# Nanobody substitutions against a PqqD family protein

A lone glutamate, the only acidic residue in a largely hydrophobic patch of helix, strand and loop, marked the site on the target, an HPr-rel-A system PqqD family protein from Pseudomonadota. The binder was a nanobody (VHH). Nothing here was measured: every structure and outcome was computed.

Target sequence: MRYRAAAPDTLLRRELDMLVAVFHRSSGITHLLASPAPEILETLAAGPLDRDELLARLGEAFELGDGGADALAARLDELVVAGLVEAEPIGAA

Starting nanobody: EVQLVESGGGLVQPGRSLTLSCAASGFTLSNYFMGWYRQAPGKQRELVAAINGGYTFYADSVKGRFTISRDNAKNSIYLQMNSLRPEDTALYYCALALSRSIFSVDGAGDYWGQGTQVTVSS

Folding the sequences together gives this model.
């Protein structure tokens, strides 16, 4: 699976100390994000990545929690459900 | 079954303090987002404060006056409300999200309590 962040012009972002508030214009919903959700979105802002690429990029910049790959997958699922990330099959046009 | 029960509301004079409590059952609170919302008559429900682990958030209108906290041993969260003003009058709700990284401010919490009334008046 390849993951893509919601288009940057659909997101209004505000940093709140240890949390990030994101207004998603397409859904009209405001979300409070705890680490690593903001970091995932920021990493995907440069372009879509698969899970292994994303895990590698996050591991370089941040210390991942227990079960790094499984934890990342769970966080990605939460972001996909919220509509802030889109998942697409590898090789899709 | 997850249940959230708020308590501690009441009628108080401006400038006074109250502590709201929210006890959870059927669920262990650690590492999930929980929050306090309020809804005044004729207004939309608004997030007042949220907590996830050691991280907290406060609405600008209450920052410096309200404090959210969590007691994992009692499976509860609290809202300490100081320097209360008439505009703090509202029905206060406790909410829980089943997400560890995302809490939807606009009332998309997975579980809600019944609410406890706070009235600030002379």
């Amino acid at each position: 699976m390849r993951y893509r962040a919601a288009a940057p012009d659909t997101l209004l972002r505000r940093e709140l100390d240890m949390l990030v508030a994101v207004f998603h214009r397409s859904s009209g919903i405001t979300h409070l994000l705890a680490s690593p959700a903001p970091e995932i979105l920021e990493t995907l802002a440069a372009g879509p990545l698969d899970r292994d690429e994303l895990l590698a990029r996050l591991g370089e910049a941040f210390e991942l929690g227990d079960g790094g790959a499984d934890a990342l997958a769970a966080r990605l699922d939460e972001l996909v459900v919220a509509g802030l990330v889109e998942a697409e099959p590898i090789g899709a046009a | 079954e997850v249940q959230l029960v708020e308590s501690g509301g009441g009628l108080v004079q401006p400038g006074r303090s109250l502590t709201l409590s929210c006890a959870a059952s059927g669920f262990t609170l650690s590492n999930y987002f929980m929050g306090w919302y309020r809804q005044a008559p004729g207004k939309q429900r608004e997030l007042v404060a949220a907590i996830n682990g050691g991280y907290t958030f406060y609405a600008d209108s209450v920052k410096g006056r309200f404090t959210i906290s969590r007691d994992n041993a009692k499976n509860s969260i609290y809202l300490q409300m100081n320097s209360l003003r008439p505009e703090d009058t509202a029905l206060y709700y406790c909410a829980l999200a089943l997400s560890r990284s995302i809490f939807s401010v606009d009332g998309a919490g997975d579980y809600w309590g019944q609410g406890t009334q706070v009235t600030v008046s002379s």

Numbering ran sequentially along each chain, not by an antibody scheme. All substitutions were in the binder, and each mutant was built from and compared with the working design, the best up to that point.

## 1. F103->M and S104->P

These CDR3 neighbours had no assignable contacts, because the starting nanobody could not be placed reliably on the target. The mutant ranked about the same and was dropped. M103 made a backbone-to-backbone hydrogen bond with target L32, while P104 grazed target I29, T30 and H31. Reaching this strand was apparently not enough for a gain.

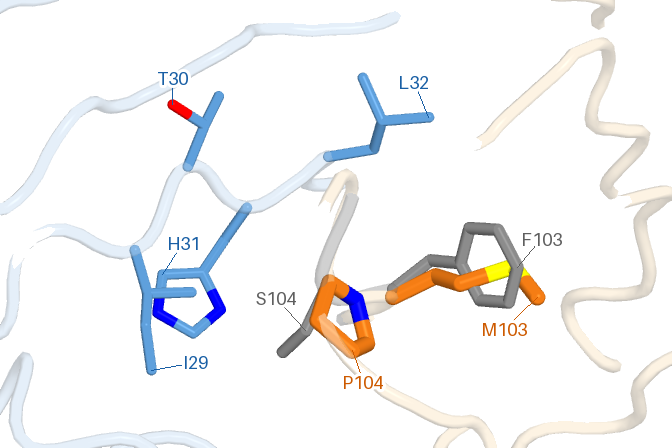
F103->M and S104->P beside target I29 to L32, with old side chains gray, new ones orange and target residues blue. These views use one predicted model apiece and draw its polar contacts as dashes; the text follows the consensus of the predictions, so the two can differ.

## 2. S101->I and D106->L

Two polar CDR3 residues, neither with a defined partner, became aliphatic. The result was a poorer predicted binder. It too lacked a dependable placement, so the loss could not be traced to either substitution.

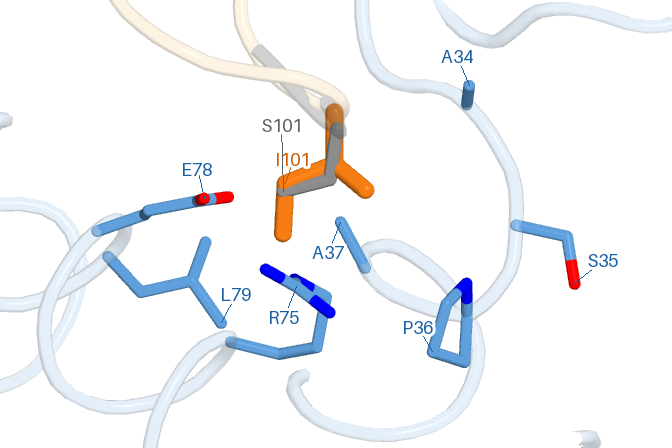
S101->I near target A34 to A37, R75, E78 and L79.

## 3. V105->A and G109->P

In the still unplaced CDR3, a valine was shortened and a flexible glycine became proline. This pair ranked lower. No trustworthy complex emerged to show whether lost hydrophobic surface or a stiffer backbone was responsible.

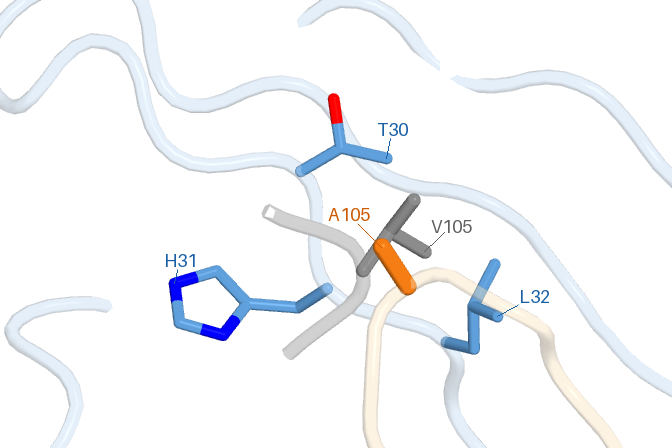
V105->A beside target T30, H31 and L32.

## 4. S101->H

An imidazole ring replaced the hydroxyl of S101, which had no established contacts. The mutant ranked lower than the working design. Its position on the target stayed uncertain, leaving the drop unexplained.

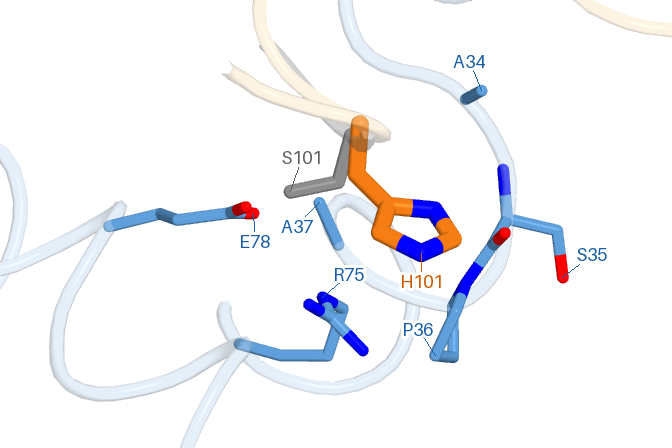
S101->H with target A34 to A37, R75 and E78.

## 5. I102->R

Hydrophobic I102 in CDR3, also without known partners, became a long, positively charged arginine. This made a poorer predicted binder, again with no settled placement. Burying a charge is costly, although no contacts confirmed that explanation here.

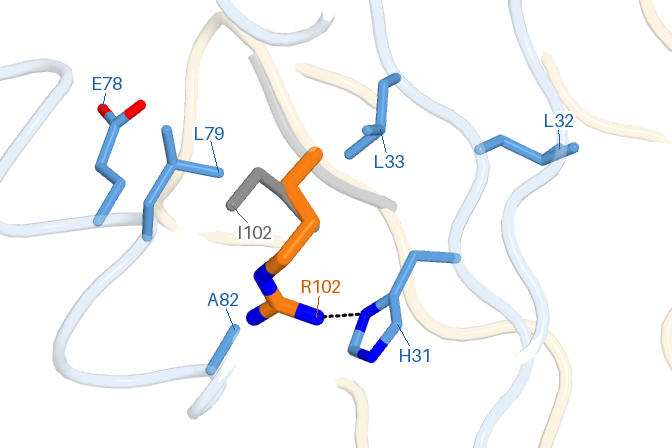
I102->R among target H31 to L33, E78, L79 and A82.

## 6. T56->I

In CDR2, T56 of the unplaced starting nanobody became isoleucine, which is also beta-branched but longer and nonpolar. The mutant ranked far higher and became the working design. The nanobody now had a defined position, yet I56 only brushed target L19. So slight a contact hardly explained the gain; an indirect effect on CDR2 shape was possible.

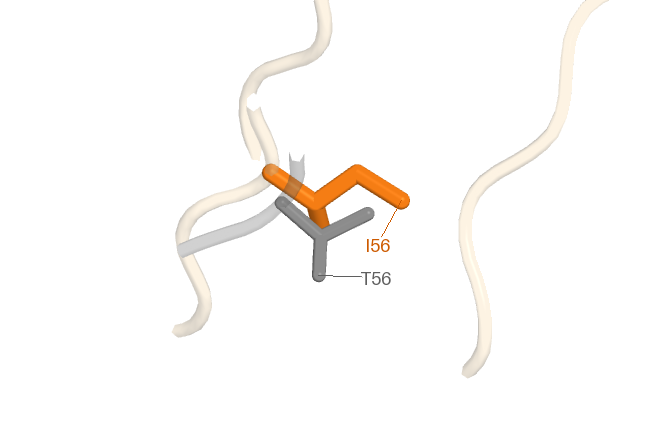
T56->I, with no target residue near enough to be drawn.

## 7. D106->K

CDR3 residue D106 hydrogen-bonded to the backbone of target T30, and lysine reversed its charge. The mutant was a far poorer predicted binder. It could no longer be placed with confidence. Lysine's side chain cannot accept a hydrogen bond as aspartate's can, which may have cost the loop an anchor.

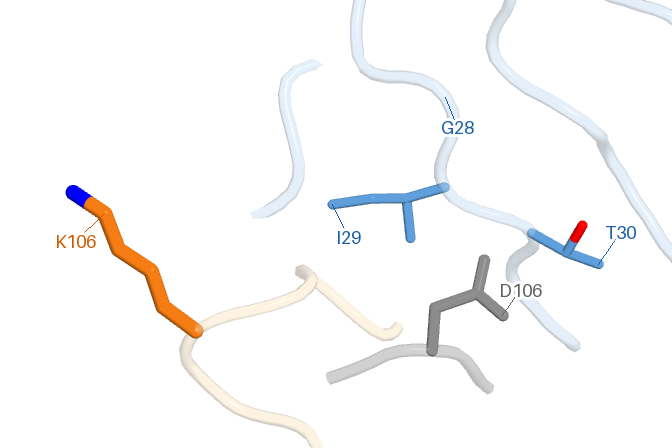
D106->K laid onto the earlier design's pose, beside target G28, I29 and T30.

## 8. D110->L

D110, late in CDR3, had no persistent target contact before it became leucine. The mutant ranked higher, and L110 joined I56 in the working design. Leucine made no lasting contact either, so the interface offered no explanation. Removing the charge may have altered the loop's preferred shape.

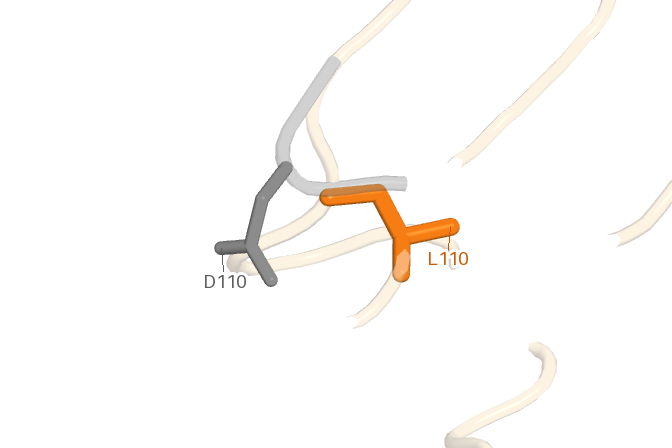
D110->L, with no target residue within drawing distance.

## 9. S104->R

Arginine replaced S104, which hydrogen-bonded to target H31. The mutant ranked lower. R104 lay against target I29 and H31 without that bond, and binder V105 gained packing with the same histidine. The extra contact perhaps failed to offset the cost of fitting a long, charged side chain beside the strand.

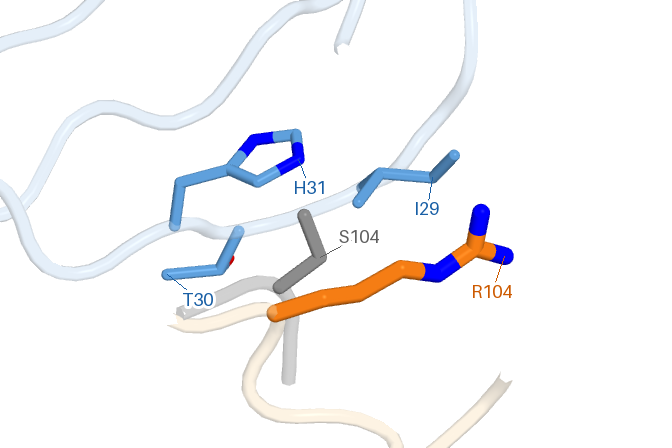
S104->R next to target I29, T30 and H31.

## 10. S101->T

S101 paired backbone to backbone with target A34 and hydrogen-bonded to target E78 through both backbone and side chain. Adding a methyl group left the ranking essentially unchanged, and serine stayed. T101 reproduced all of these bonds, presumably because it kept the hydroxyl and had room for the methyl.

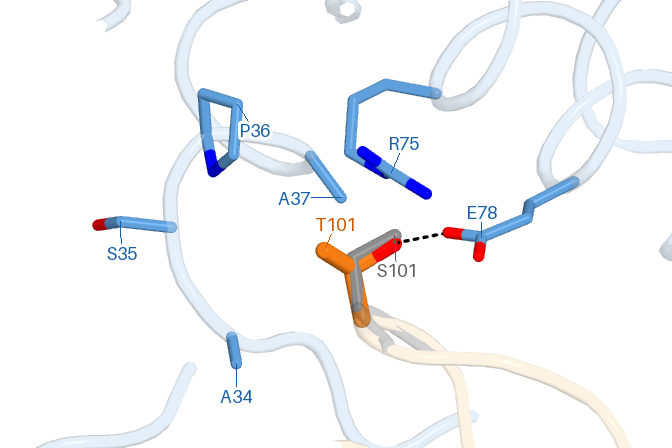
S101->T near target A34 to A37, R75 and E78.

## 11. Y55->T and R100->H

Y55 in CDR2 rested on target M18, L19 and A34. R100 in CDR3 lay against target R75 despite their like charges, and its backbone bonded to target E78. Substituting both gave a poorer predicted binder.

T55 still met M18 and L19 but no longer reached A34, while H100 kept the packing and backbone bond without the close like-charge pairing. Losing tyrosine's broad ring was a plausible cause, but neither substitution was tested alone.

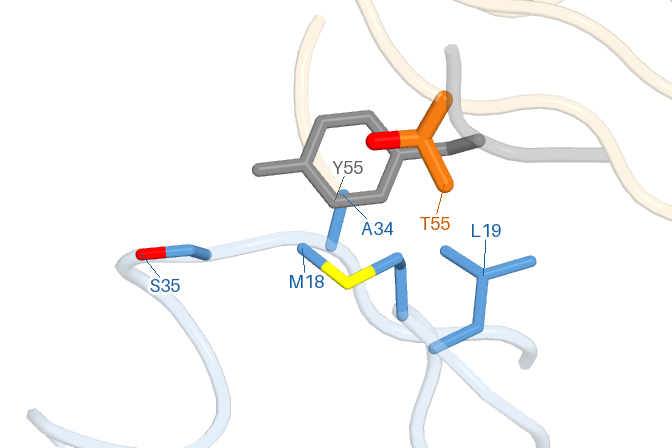
Y55->T facing target M18, L19, A34 and S35.

## 12. I56->V

I56, in only glancing contact with target L19, was shortened by one carbon. The mutant ranked far lower. V56 still grazed L19, while binder F33 gained packing on target L32 and binder S99 lost its packing on target E78. Since both threonine and valine fared much worse, isoleucine's extra length may have helped seat the loops, though its own contact did not show how.

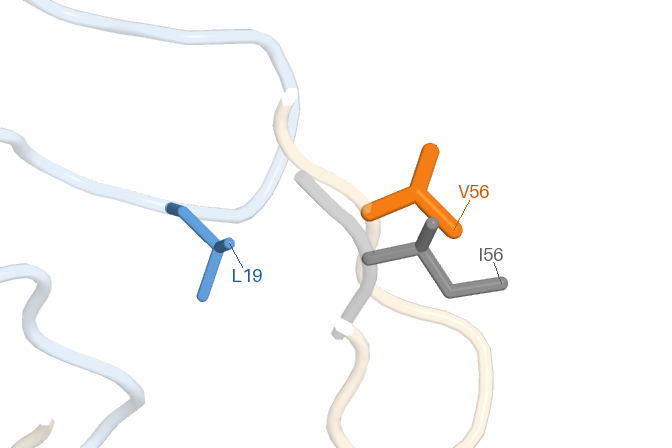
I56->V beside target L19.

## 13. S101->I

Isoleucine, this time alone, replaced the serine that bonded to target A34 and E78. The mutant ranked about level with the working design and was not kept. I101 retained the backbone bond to A34, lost those to E78, and nestled against target A37, R75 and L79. Nonpolar packing seemed to compensate for the missing hydrogen bonds.

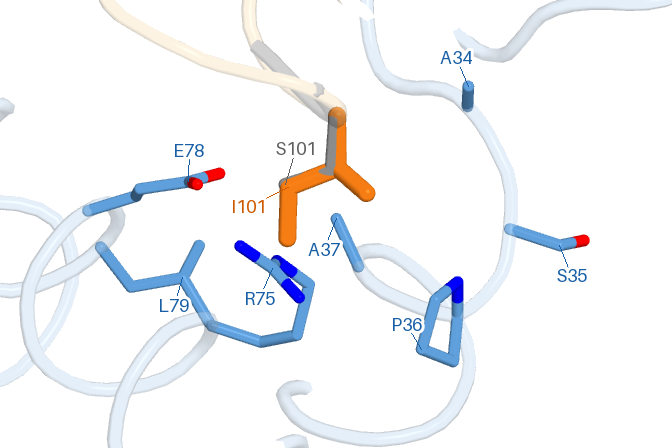
S101->I among target A34 to A37, R75, E78 and L79.

## 14. F103->I and D106->Q

F103 leaned on target L32 and shared a backbone hydrogen bond with it, while D106 at this stage rested against target I29. Together the substitutions made a better predicted binder, and both entered the working design.

I103 preserved the L32 interactions. Q106 kept the I29 packing and hydrogen-bonded to the backbone of target G28 and T30. Elsewhere, binder F33 and I102 lost their packing on target L19 and A82 respectively, and binder S104 lost its bond to target H31. Glutamine is longer than aspartate and both donates and accepts hydrogen bonds, which probably suited the exposed backbone, but its contribution could not be separated from that of I103.

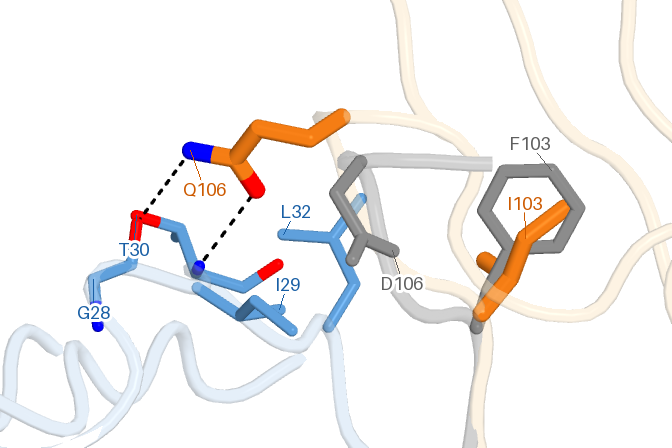
F103->I and D106->Q along target G28, I29, T30 and L32.

## 15. R100->D

Aspartate reversed the charge of R100, which packed against target R75 and bonded through its backbone to target E78. A far poorer predicted binder resulted. D100 formed a salt bridge with R75, but the backbone bonds from binder positions 100 and 101 to E78 disappeared, as did the packing of binder S99. The new charge pair apparently could not repay the disruption around E78.

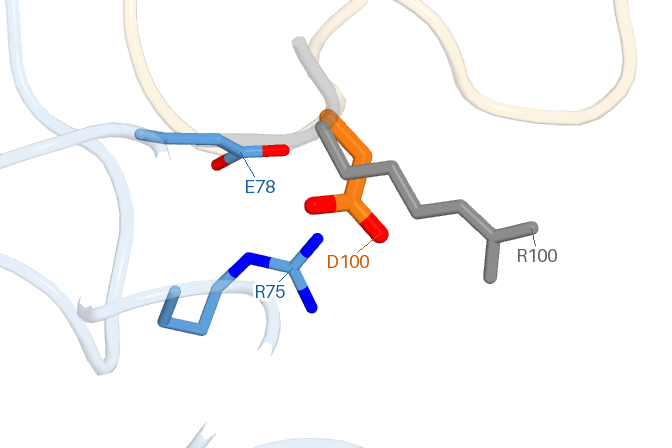
R100->D with target R75 and E78.

## 16. F57->L and S99->K

F57 in CDR2 covered target L16 and L32, and S99 in CDR3 both touched and hydrogen-bonded to target E78. With leucine and lysine in their places, the mutant ranked far lower. No reliable placement survived. Reduced hydrophobic cover, crowding near E78, or both could have been responsible.

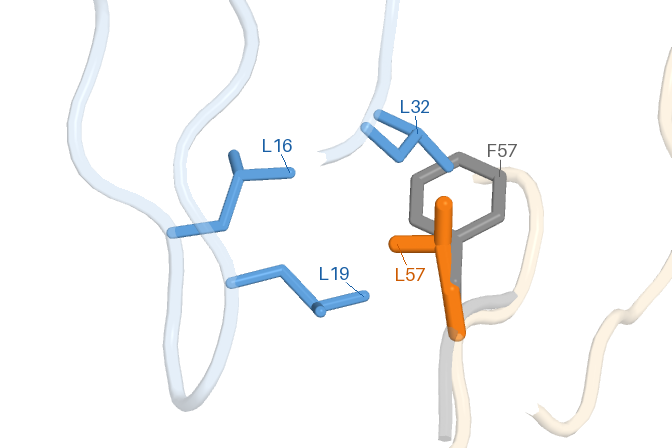
F57->L laid onto the earlier design's pose, near target L16, L19 and L32.

## 17. S99->Y

S99 alone was changed, moving the hydroxyl that bonded to target E78 to the tip of an aromatic ring. This mutant was a far poorer predicted binder. Y99 still lay against E78 but made no hydrogen bond to it. The position seemed to need a short polar side chain, a reading also consistent with the lysine mutant.

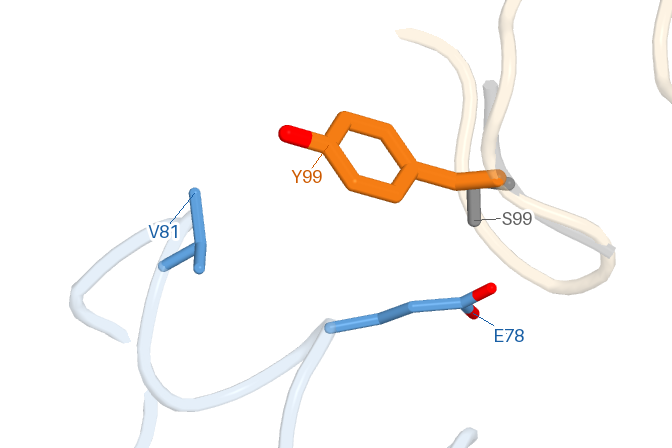
S99->Y beside target E78 and V81.

## What this target wanted from a binder

The best design was mutant 14, carrying T56->I, F103->I, D106->Q and D110->L. It ranked far higher than the starting nanobody, and its interface was predicted with confidence.

Final nanobody: EVQLVESGGGLVQPGRSLTLSCAASGFTLSNYFMGWYRQAPGKQRELVAAINGGYIFYADSVKGRFTISRDNAKNSIYLQMNSLRPEDTALYYCALALSRSIISVQGAGLYWGQGTQVTVSS

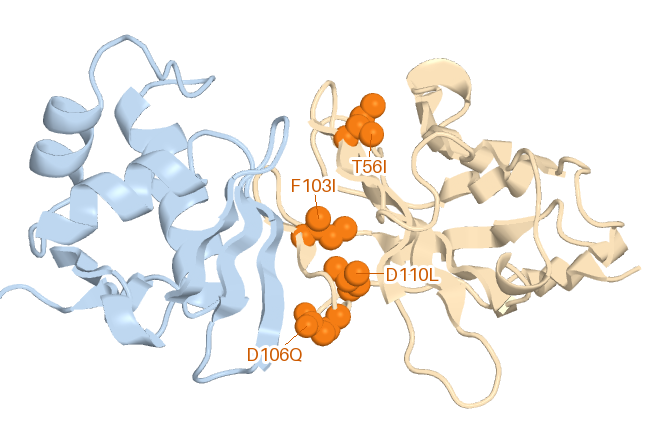
The whole final complex, with the target pale blue, the binder pale orange and side chains that differ from the start as orange spheres.

The predictions favored a CDR3 running along the target's strand, with the backbones of binder S101, I103 and V105 bonded to target A34, L32 and T30 respectively. Aliphatic side chains accompanied this pairing: I103 and V105 met target L32, and I102 sat among target H31, L33, E78 and L79. Binder Q106, introduced together with I103, offered a neutral amide to the target's backbone.

Around target E78, the favored arrangement was a small hydrogen-bonding residue at binder position 99 and backbone bonds from R100 and S101, although position 101 accepted threonine or isoleucine about equally well. Binder aromatics F33, Y55 and F57 covered the hydrophobic patch of target L16, M18, L19, L32 and A34. Isoleucine at binder position 56 and leucine at 110 improved predicted binding with little or no direct contact.

The predictions disfavored shortening I56, tyrosine at 99, arginine at 102 or 104, and lysine at 106. They also went strongly against aspartate at 100, which gained a salt bridge to target R75 while giving up bonds to target E78.